Interviewer: What is the target?

Designer: A protein tyrosine phosphatase, or possibly one domain of it. The site is a largely helical, nonpolar patch with a few charged residues.

Interviewer: Here are the target and the 63-residue minibinder we start from.

Target: MNLHPFDTLDLPEGGQILFTPCPGSKTADLVSSVAQLKSAGANAIVTLMPTPELQSNHAASLPDICQQYDLAWFHFPIEDDAAPAEQFAAAWTAHAATVLQILADGGTIAVHCKGGSGRTGLMVAMLLIHRGVPLINVIEQIQEIRPKSLQIPAHLAFISAAAARV

Starting binder: QKHSSSSDERLERRLEFLAQIYRKFAKKSGEDAREFFRAAFKAFREEFGDNPEALERFLAIFA

Folding the sequences together gives this model.
Amino acid sequence: MNLHPFDTLDLPEGGQILFTPCPGSKTADLVSSVAQLKSAGANAIVTLMPTPELQSNHAASLPDICQQYDLAWFHFPIEDDAAPAEQFAAAWTAHAATVLQILADGGTIAVHCKGGSGRTGLMVAMLLIHRGVPLINVIEQIQEIRPKSLQIPAHLAFISAAAARV
Amino acid sequence: QKHSSSSDERLERRLEFLAQIYRKFAKKSGEDAREFFRAAFKAFREEFGDNPEALERFLAIFA
Repeated sequence: MNLHPFDTLDLPEGGQILFTPCPGSKTADLVSSVAQLKSAGANAIVTLMPTPELQSNHAASLPDICQQYDLAWFHFPIEDDAAPAEQFAAAWTAHAATVLQILADGGTIAVHCKGGSGRTGLMVAMLLIHRGVPLINVIEQIQEIRPKSLQIPAHLAFISAAAARV
Repeated sequence: QKHSSSSDERLERRLEFLAQIYRKFAKKSGEDAREFFRAAFKAFREEFGDNPEALERFLAIFA
């Protein structure tokens, strides 16, 4: 069987976050990747790749496949190697409370970008900040799972601002 | 405090977090330090740009 890889962050008060690369981008195809994330316990998939990037990576059908597997799908677009901008802010306003509630209920979300570390680490940091985890601990916990996460200075500046507003 | 919304309290927390993150995670190289400054300053001016004393304190983090 061709496995789709992920790493798990267990939250102390319940809930799990899976760090994962784009479904279909490793040895497992797109459908198999989604099925494996569902089998690992995911209730939702959070996609950070803008739609053109999903198309270029042959993952444009991801929302339809999530629906077939009874997975919620959330789209928080972030351009690669950039700070989140207007599309992310709109998605956050519209959907972040729902994503946070899945975790509060003890559920599991899978978060992905292309490689599963850069933009993924930023999104997971945002979720942990809004769970009340102190900012230094957020960064340390994420980097222990994915050492390449939160290395982009614009991402570090972004989460510093976000933490100050919470 | 996460329930605090006063402008002064938001400014103090922003400066505190920027200083902590810069020193511990962002100033690993001259390039990283400059990129962090650029990104942080852009966002800081959008929120606090009307406050010359805040701008001075921001710049002092990177001195």

How do they meet?

Designer: The binder's first helix lies along target L135, I136, L156, S160 and A164, and its second covers P153, A154 and A157. All structures and binding outcomes here are computed predictions, not measurements.

Interviewer: The first trial is F17N+F25Y+A43E+E47D. What happens?

Designer: The modelled interface improves greatly, making this the current lead. N17 gives up some of phenylalanine's packing but hydrogen-bonds to the backbone of target S160, while Y25 keeps the contacts with I139 and L156. E43 and D47 both form new salt bridges to target R165. These polar pairings plausibly help, though no mutation is isolated.

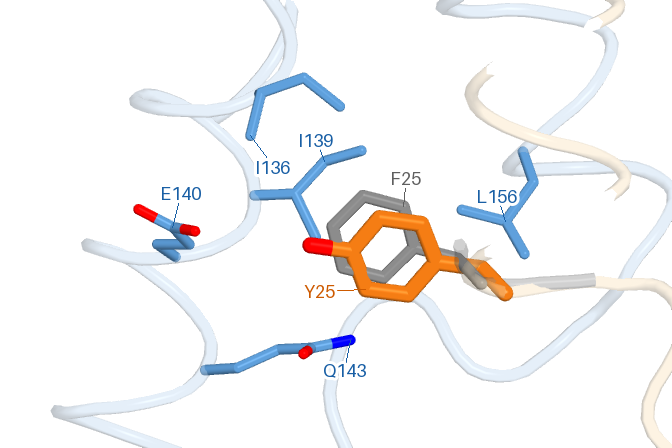
F25Y near target I139 and L156, with the old side chain gray, the new one orange and target residues blue. The close-ups each come from a single predicted structure, whose polar contacts are dashed; some don't hold up in repeat predictions, and the text doesn't count them.

Interviewer: And I21V+A26F?

Designer: This is expected to be a stronger binder and becomes the lead. The smaller V21 only grazes target L135 and L156, but F26 reaches P153 and L156, which alanine did not. That nonpolar cover may outweigh the losses, which include binder K28's hydrogen bond to Q151.

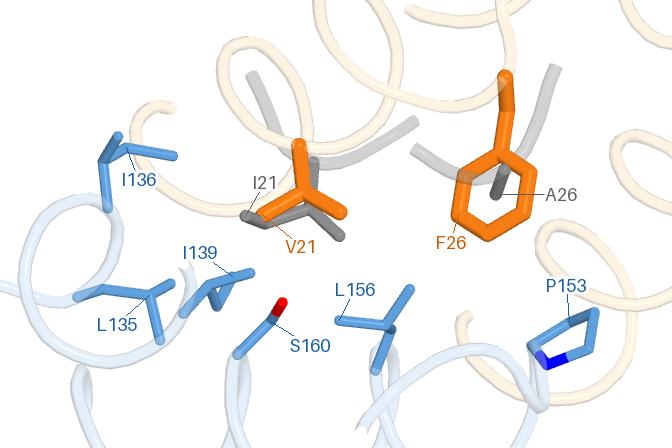
I21V and A26F beside target L135, P153 and L156.

Interviewer: What about R14E+N17Q+F26L+A39M?

Designer: The modelled interface deteriorates sharply, with no reliable pose, so the lead stays. Glutamine might misplace the hydrogen bond to target S160, or methionine crowd A154, but there are no new contacts to check.

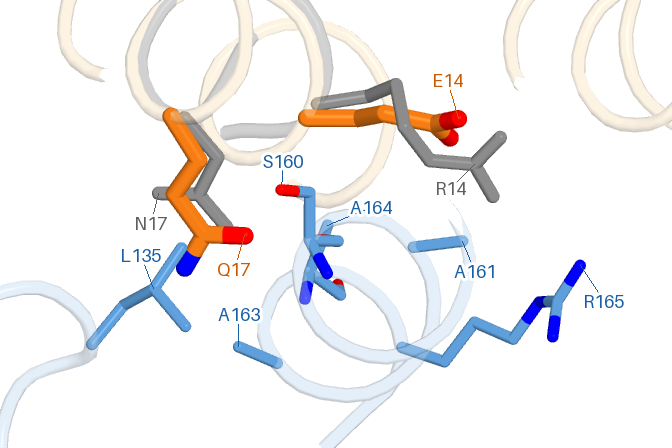
N17Q and R14E overlaid on the lead's pose, near target S160 and R165.

Interviewer: E9A+D47M?

Designer: The pair is expected to reduce affinity greatly, and the binder's placement becomes uncertain. Methionine cannot keep D47's salt bridge to target R165, while E9 has no steady target contact to lose. Either could be responsible.

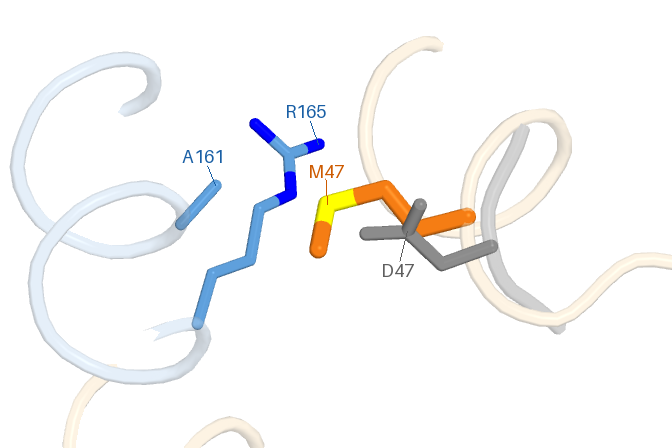
D47M superimposed on the lead's pose, by target A161 and R165.

Interviewer: How does Q20F+F26R+E43D fare?

Designer: It is expected to be a much weaker binder. F20 touches target I136 as glutamine did, but the charged R26 leaves P153 and L156, and the shorter D43 loses the bridge to R165. Binder K24 also loses its bridge to E140. Y25's new contacts with Q151 and P153 apparently cannot compensate.

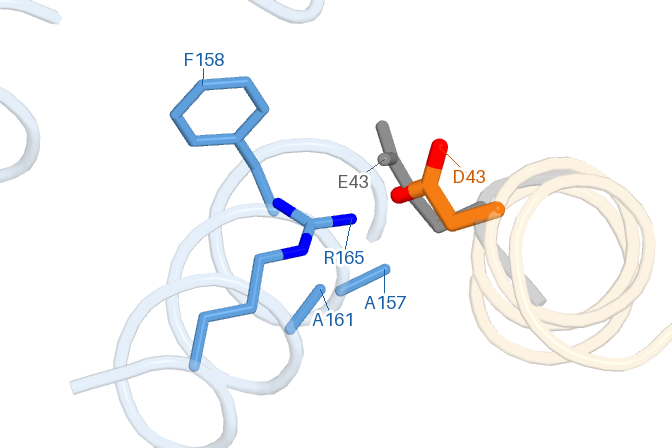
E43D with target A157, F158, A161 and R165.

Interviewer: What does R14L+F26M+D32N do?

Designer: It is expected to enhance affinity, and all three carry into the new lead. L14 still packs against target A161 and, though losing A164, removes a positive charge near R165, probably easing repulsion. M26 and N32 retain their predecessors' contacts around P153. Binder L18, V21 and E43 gain packing on S160, L156 and A157, respectively.

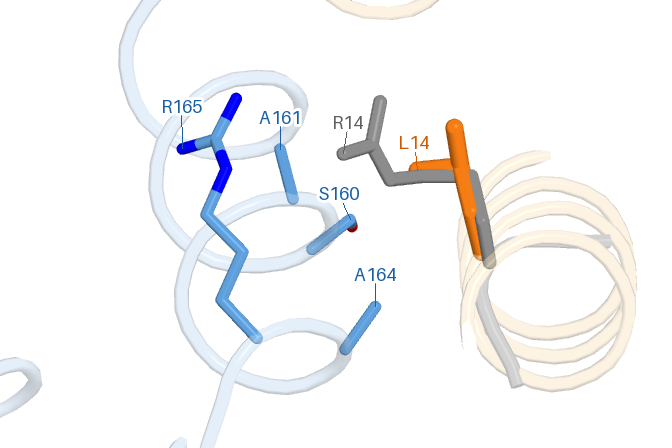
R14L alongside target A161, A164 and R165.

Interviewer: Now R13V+N32I+E35F.

Designer: The modelled interface deteriorates severely, leaving no trustworthy pose. Valine cannot reproduce R13's side-chain hydrogen bond to the backbone of target A164. That may matter, though both other mutations alter residues touching P153.

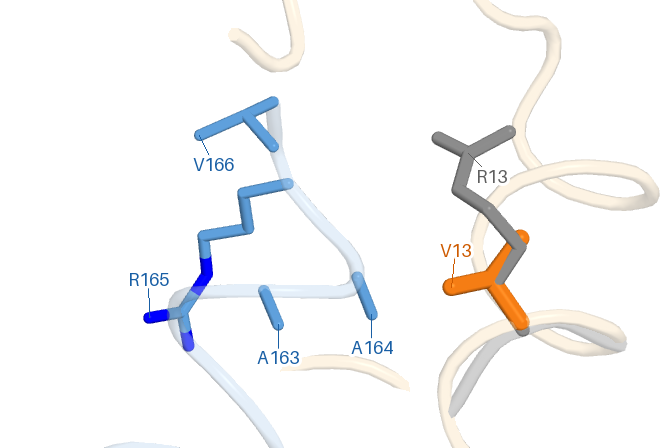
R13V placed on the lead's pose, near target A164.

Interviewer: N17L+V21N+K24L+A39D?

Designer: A much weaker binder is expected, with no dependable arrangement. Leucines remove the groups that bond to target S160 and E140, while polar side chains replace nonpolar ones facing L156 and A154. Any of these could be a mismatch.

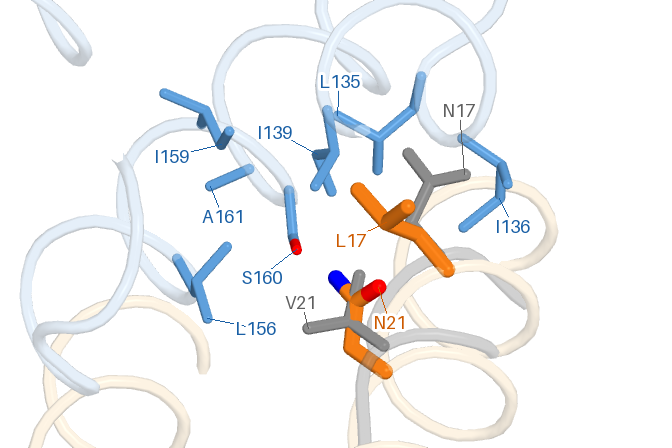
N17L and V21N overlaid on the lead's pose, near target L135, L156 and S160.

Interviewer: What comes of R10L+R23E?

Designer: Predicted affinity is essentially unchanged, so the lead stands. L10 packs against target A164 and R165, where arginine only brushed A164, but binder E43 loses contact with A157. Position 23 has no steady contact with either charge.

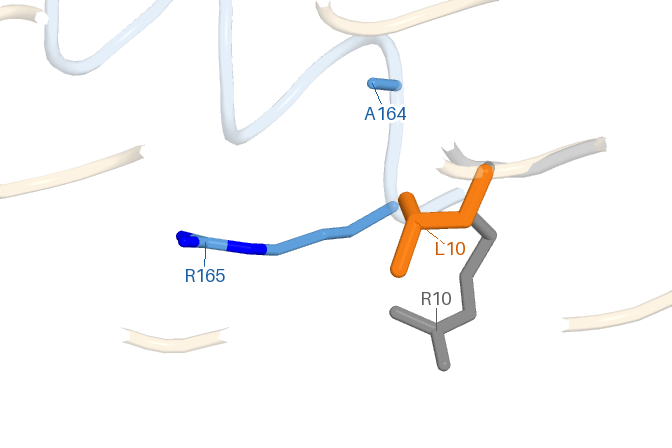
R10L next to target A164 and R165.

Interviewer: And Y25H+E35D+F36L+A40S?

Designer: These are expected to reduce affinity steeply, and no convincing pose emerges. In the lead, Y25 covers target I139, and F36 spans P153, L156 and A157. Smaller side chains may leave that nonpolar surface poorly covered.

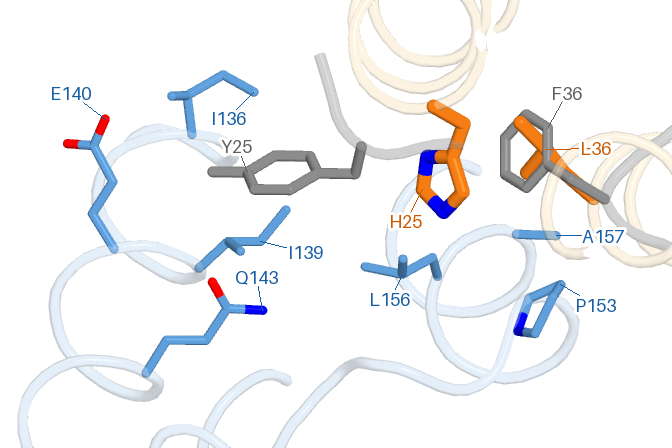
Y25H and F36L on the lead's pose, by target I139, P153 and L156.

Interviewer: R13Q+Q20S?

Designer: The modelled interface deteriorates greatly, and the pose is unresolved. Both side chains shorten, so Q13 may fall short of target A164, and S20 of I136.

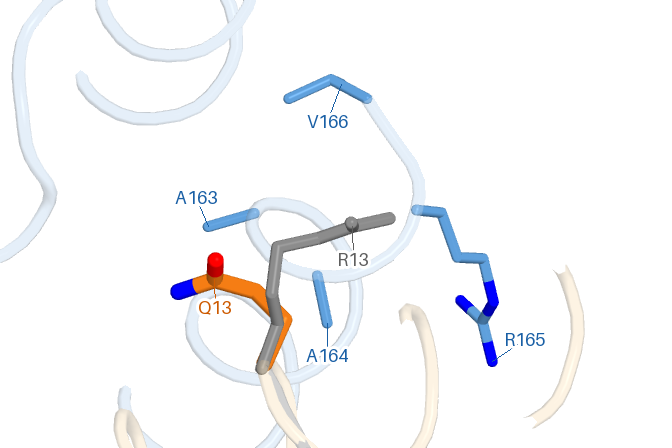
R13Q superimposed on the lead's pose, beside target A164.

Interviewer: How about R13F+V21W?

Designer: This is expected to be a far weaker binder, without a settled pose. Phenylalanine's ring cannot donate R13's hydrogen bond to target A164, and tryptophan may be too bulky for valine's place against L156.

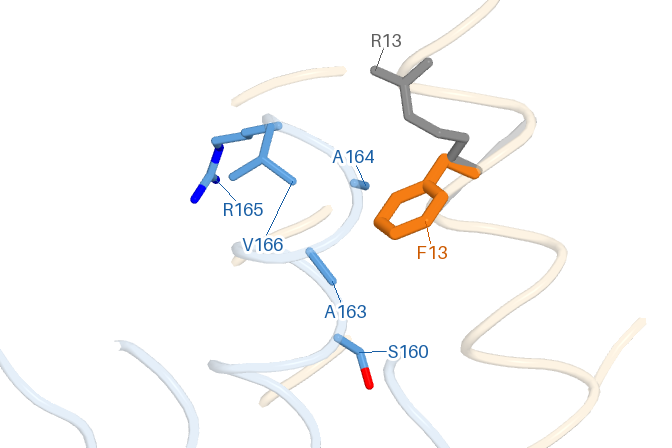
R13F overlaid on the lead's pose, near target A163 and A164.

Interviewer: Take R13Q+N17S+V21A+F36I.

Designer: Expected affinity is greatly reduced, and the binder finds no reliable position. Every side chain shrinks, potentially compromising the hydrogen bonds to target A164 and S160 along with the packing on L156.

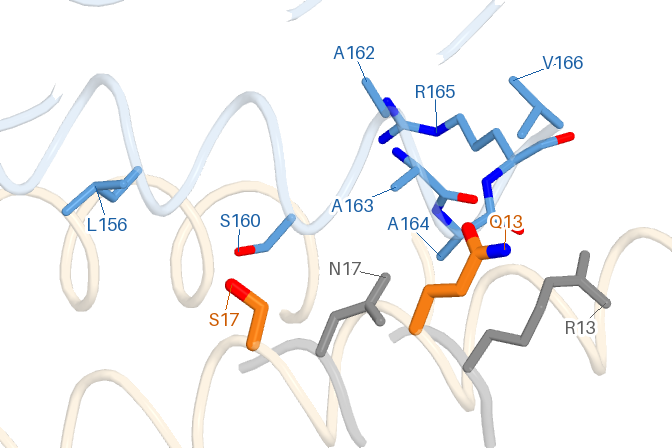
N17S and R13Q placed on the lead's pose, by target S160 and A164.

Interviewer: R10Y+N17Y+M26Y+F36Y?

Designer: The modelled interface deteriorates drastically, with no credible pose. Tyrosine may not fit N17's space between target L135 and S160, and hydroxyls at 26 and 36 may suit the nonpolar P153 and L156 poorly.

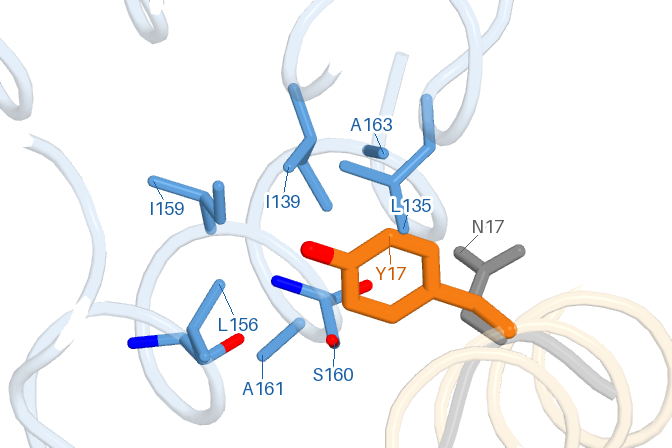
N17Y on the lead's pose, near target L135 and S160.

Interviewer: What happens with R23E+M26F+D47M?

Designer: The modelled interface holds about level, and the lead remains. F26 covers target P153 and L156 as methionine does, and E23 makes no steady contact. M47 trades its salt bridge for packing on A161 and R165, which may compensate, even with binder E43's bridge also gone.

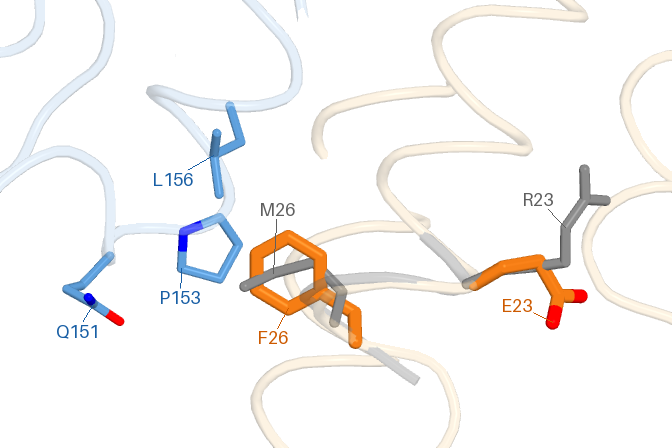
M26F and R23E, with target Q151, P153 and L156.

Interviewer: And R10L+A40S?

Designer: It is expected to bind about as well as the lead, which stays. L10 again adds packing on target A164 and R165 without evident benefit. S40, like alanine, only skims A157, so it seems an unlikely sole cause of the earlier loss involving A40S.

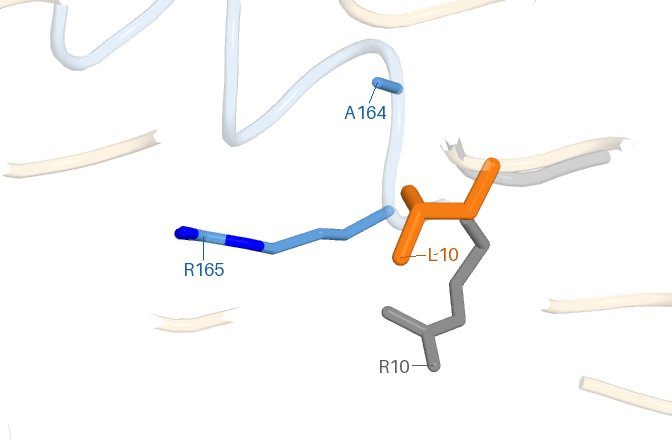
R10L against target A164 and R165.

Interviewer: What about R23E+D47M?

Designer: Expected affinity hardly moves, and neither is kept. M47 again packs on target A161 and R165, with E23 still out of contact. So D47's bridge looks replaceable here. The E9A+D47M result may reflect E9A or that earlier background, but the contacts don't explain it.

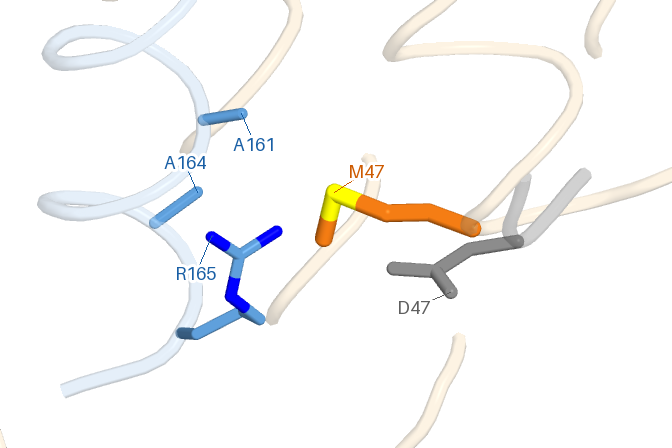
D47M beside target A161, A164 and R165.

Interviewer: Which design is best overall?

Designer: The lead from trial six, expected to be a much stronger binder than the start, with a confidently modelled interface. It carries R14L+F17N+I21V+F25Y+A26M+D32N+A43E+E47D.

Final binder: QKHSSSSDERLERLLENLAQVYRKYMKKSGENAREFFRAAFKEFREDFGDNPEALERFLAIFA

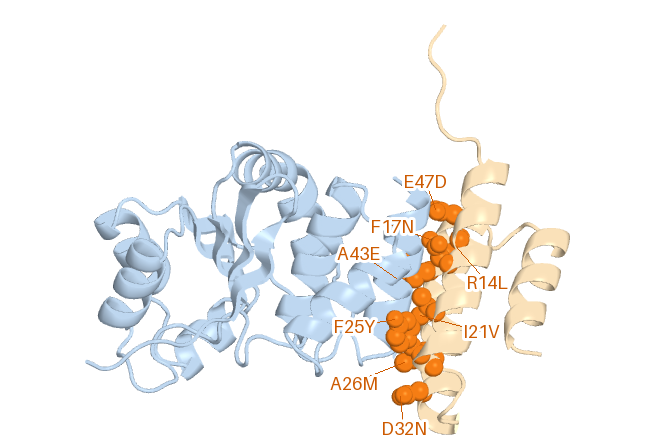
The whole final complex, with the target pale blue, the binder pale orange and side chains that differ from the start as orange spheres.

Interviewer: So what does this target want from a binder?

Designer: The predictions favor nonpolar cover over target I139, P153 and L156, supplied by binder V21, Y25, F36 and methionine or phenylalanine at 26. Around that, they favor R13 and N17 hydrogen-bonding to the target backbone at A164 and S160, and K24 pairing with E140. Near target R165, they favor leucine at 14, glutamate at 43, and aspartate or methionine at 47. Positions 10, 23 and 40 tolerate the changes that were modelled with little effect in some combinations.

They argue against replacing R13, N17 or F36, putting arginine at 26, or shortening E43. Those mutations always come with others, so each warning is an inference.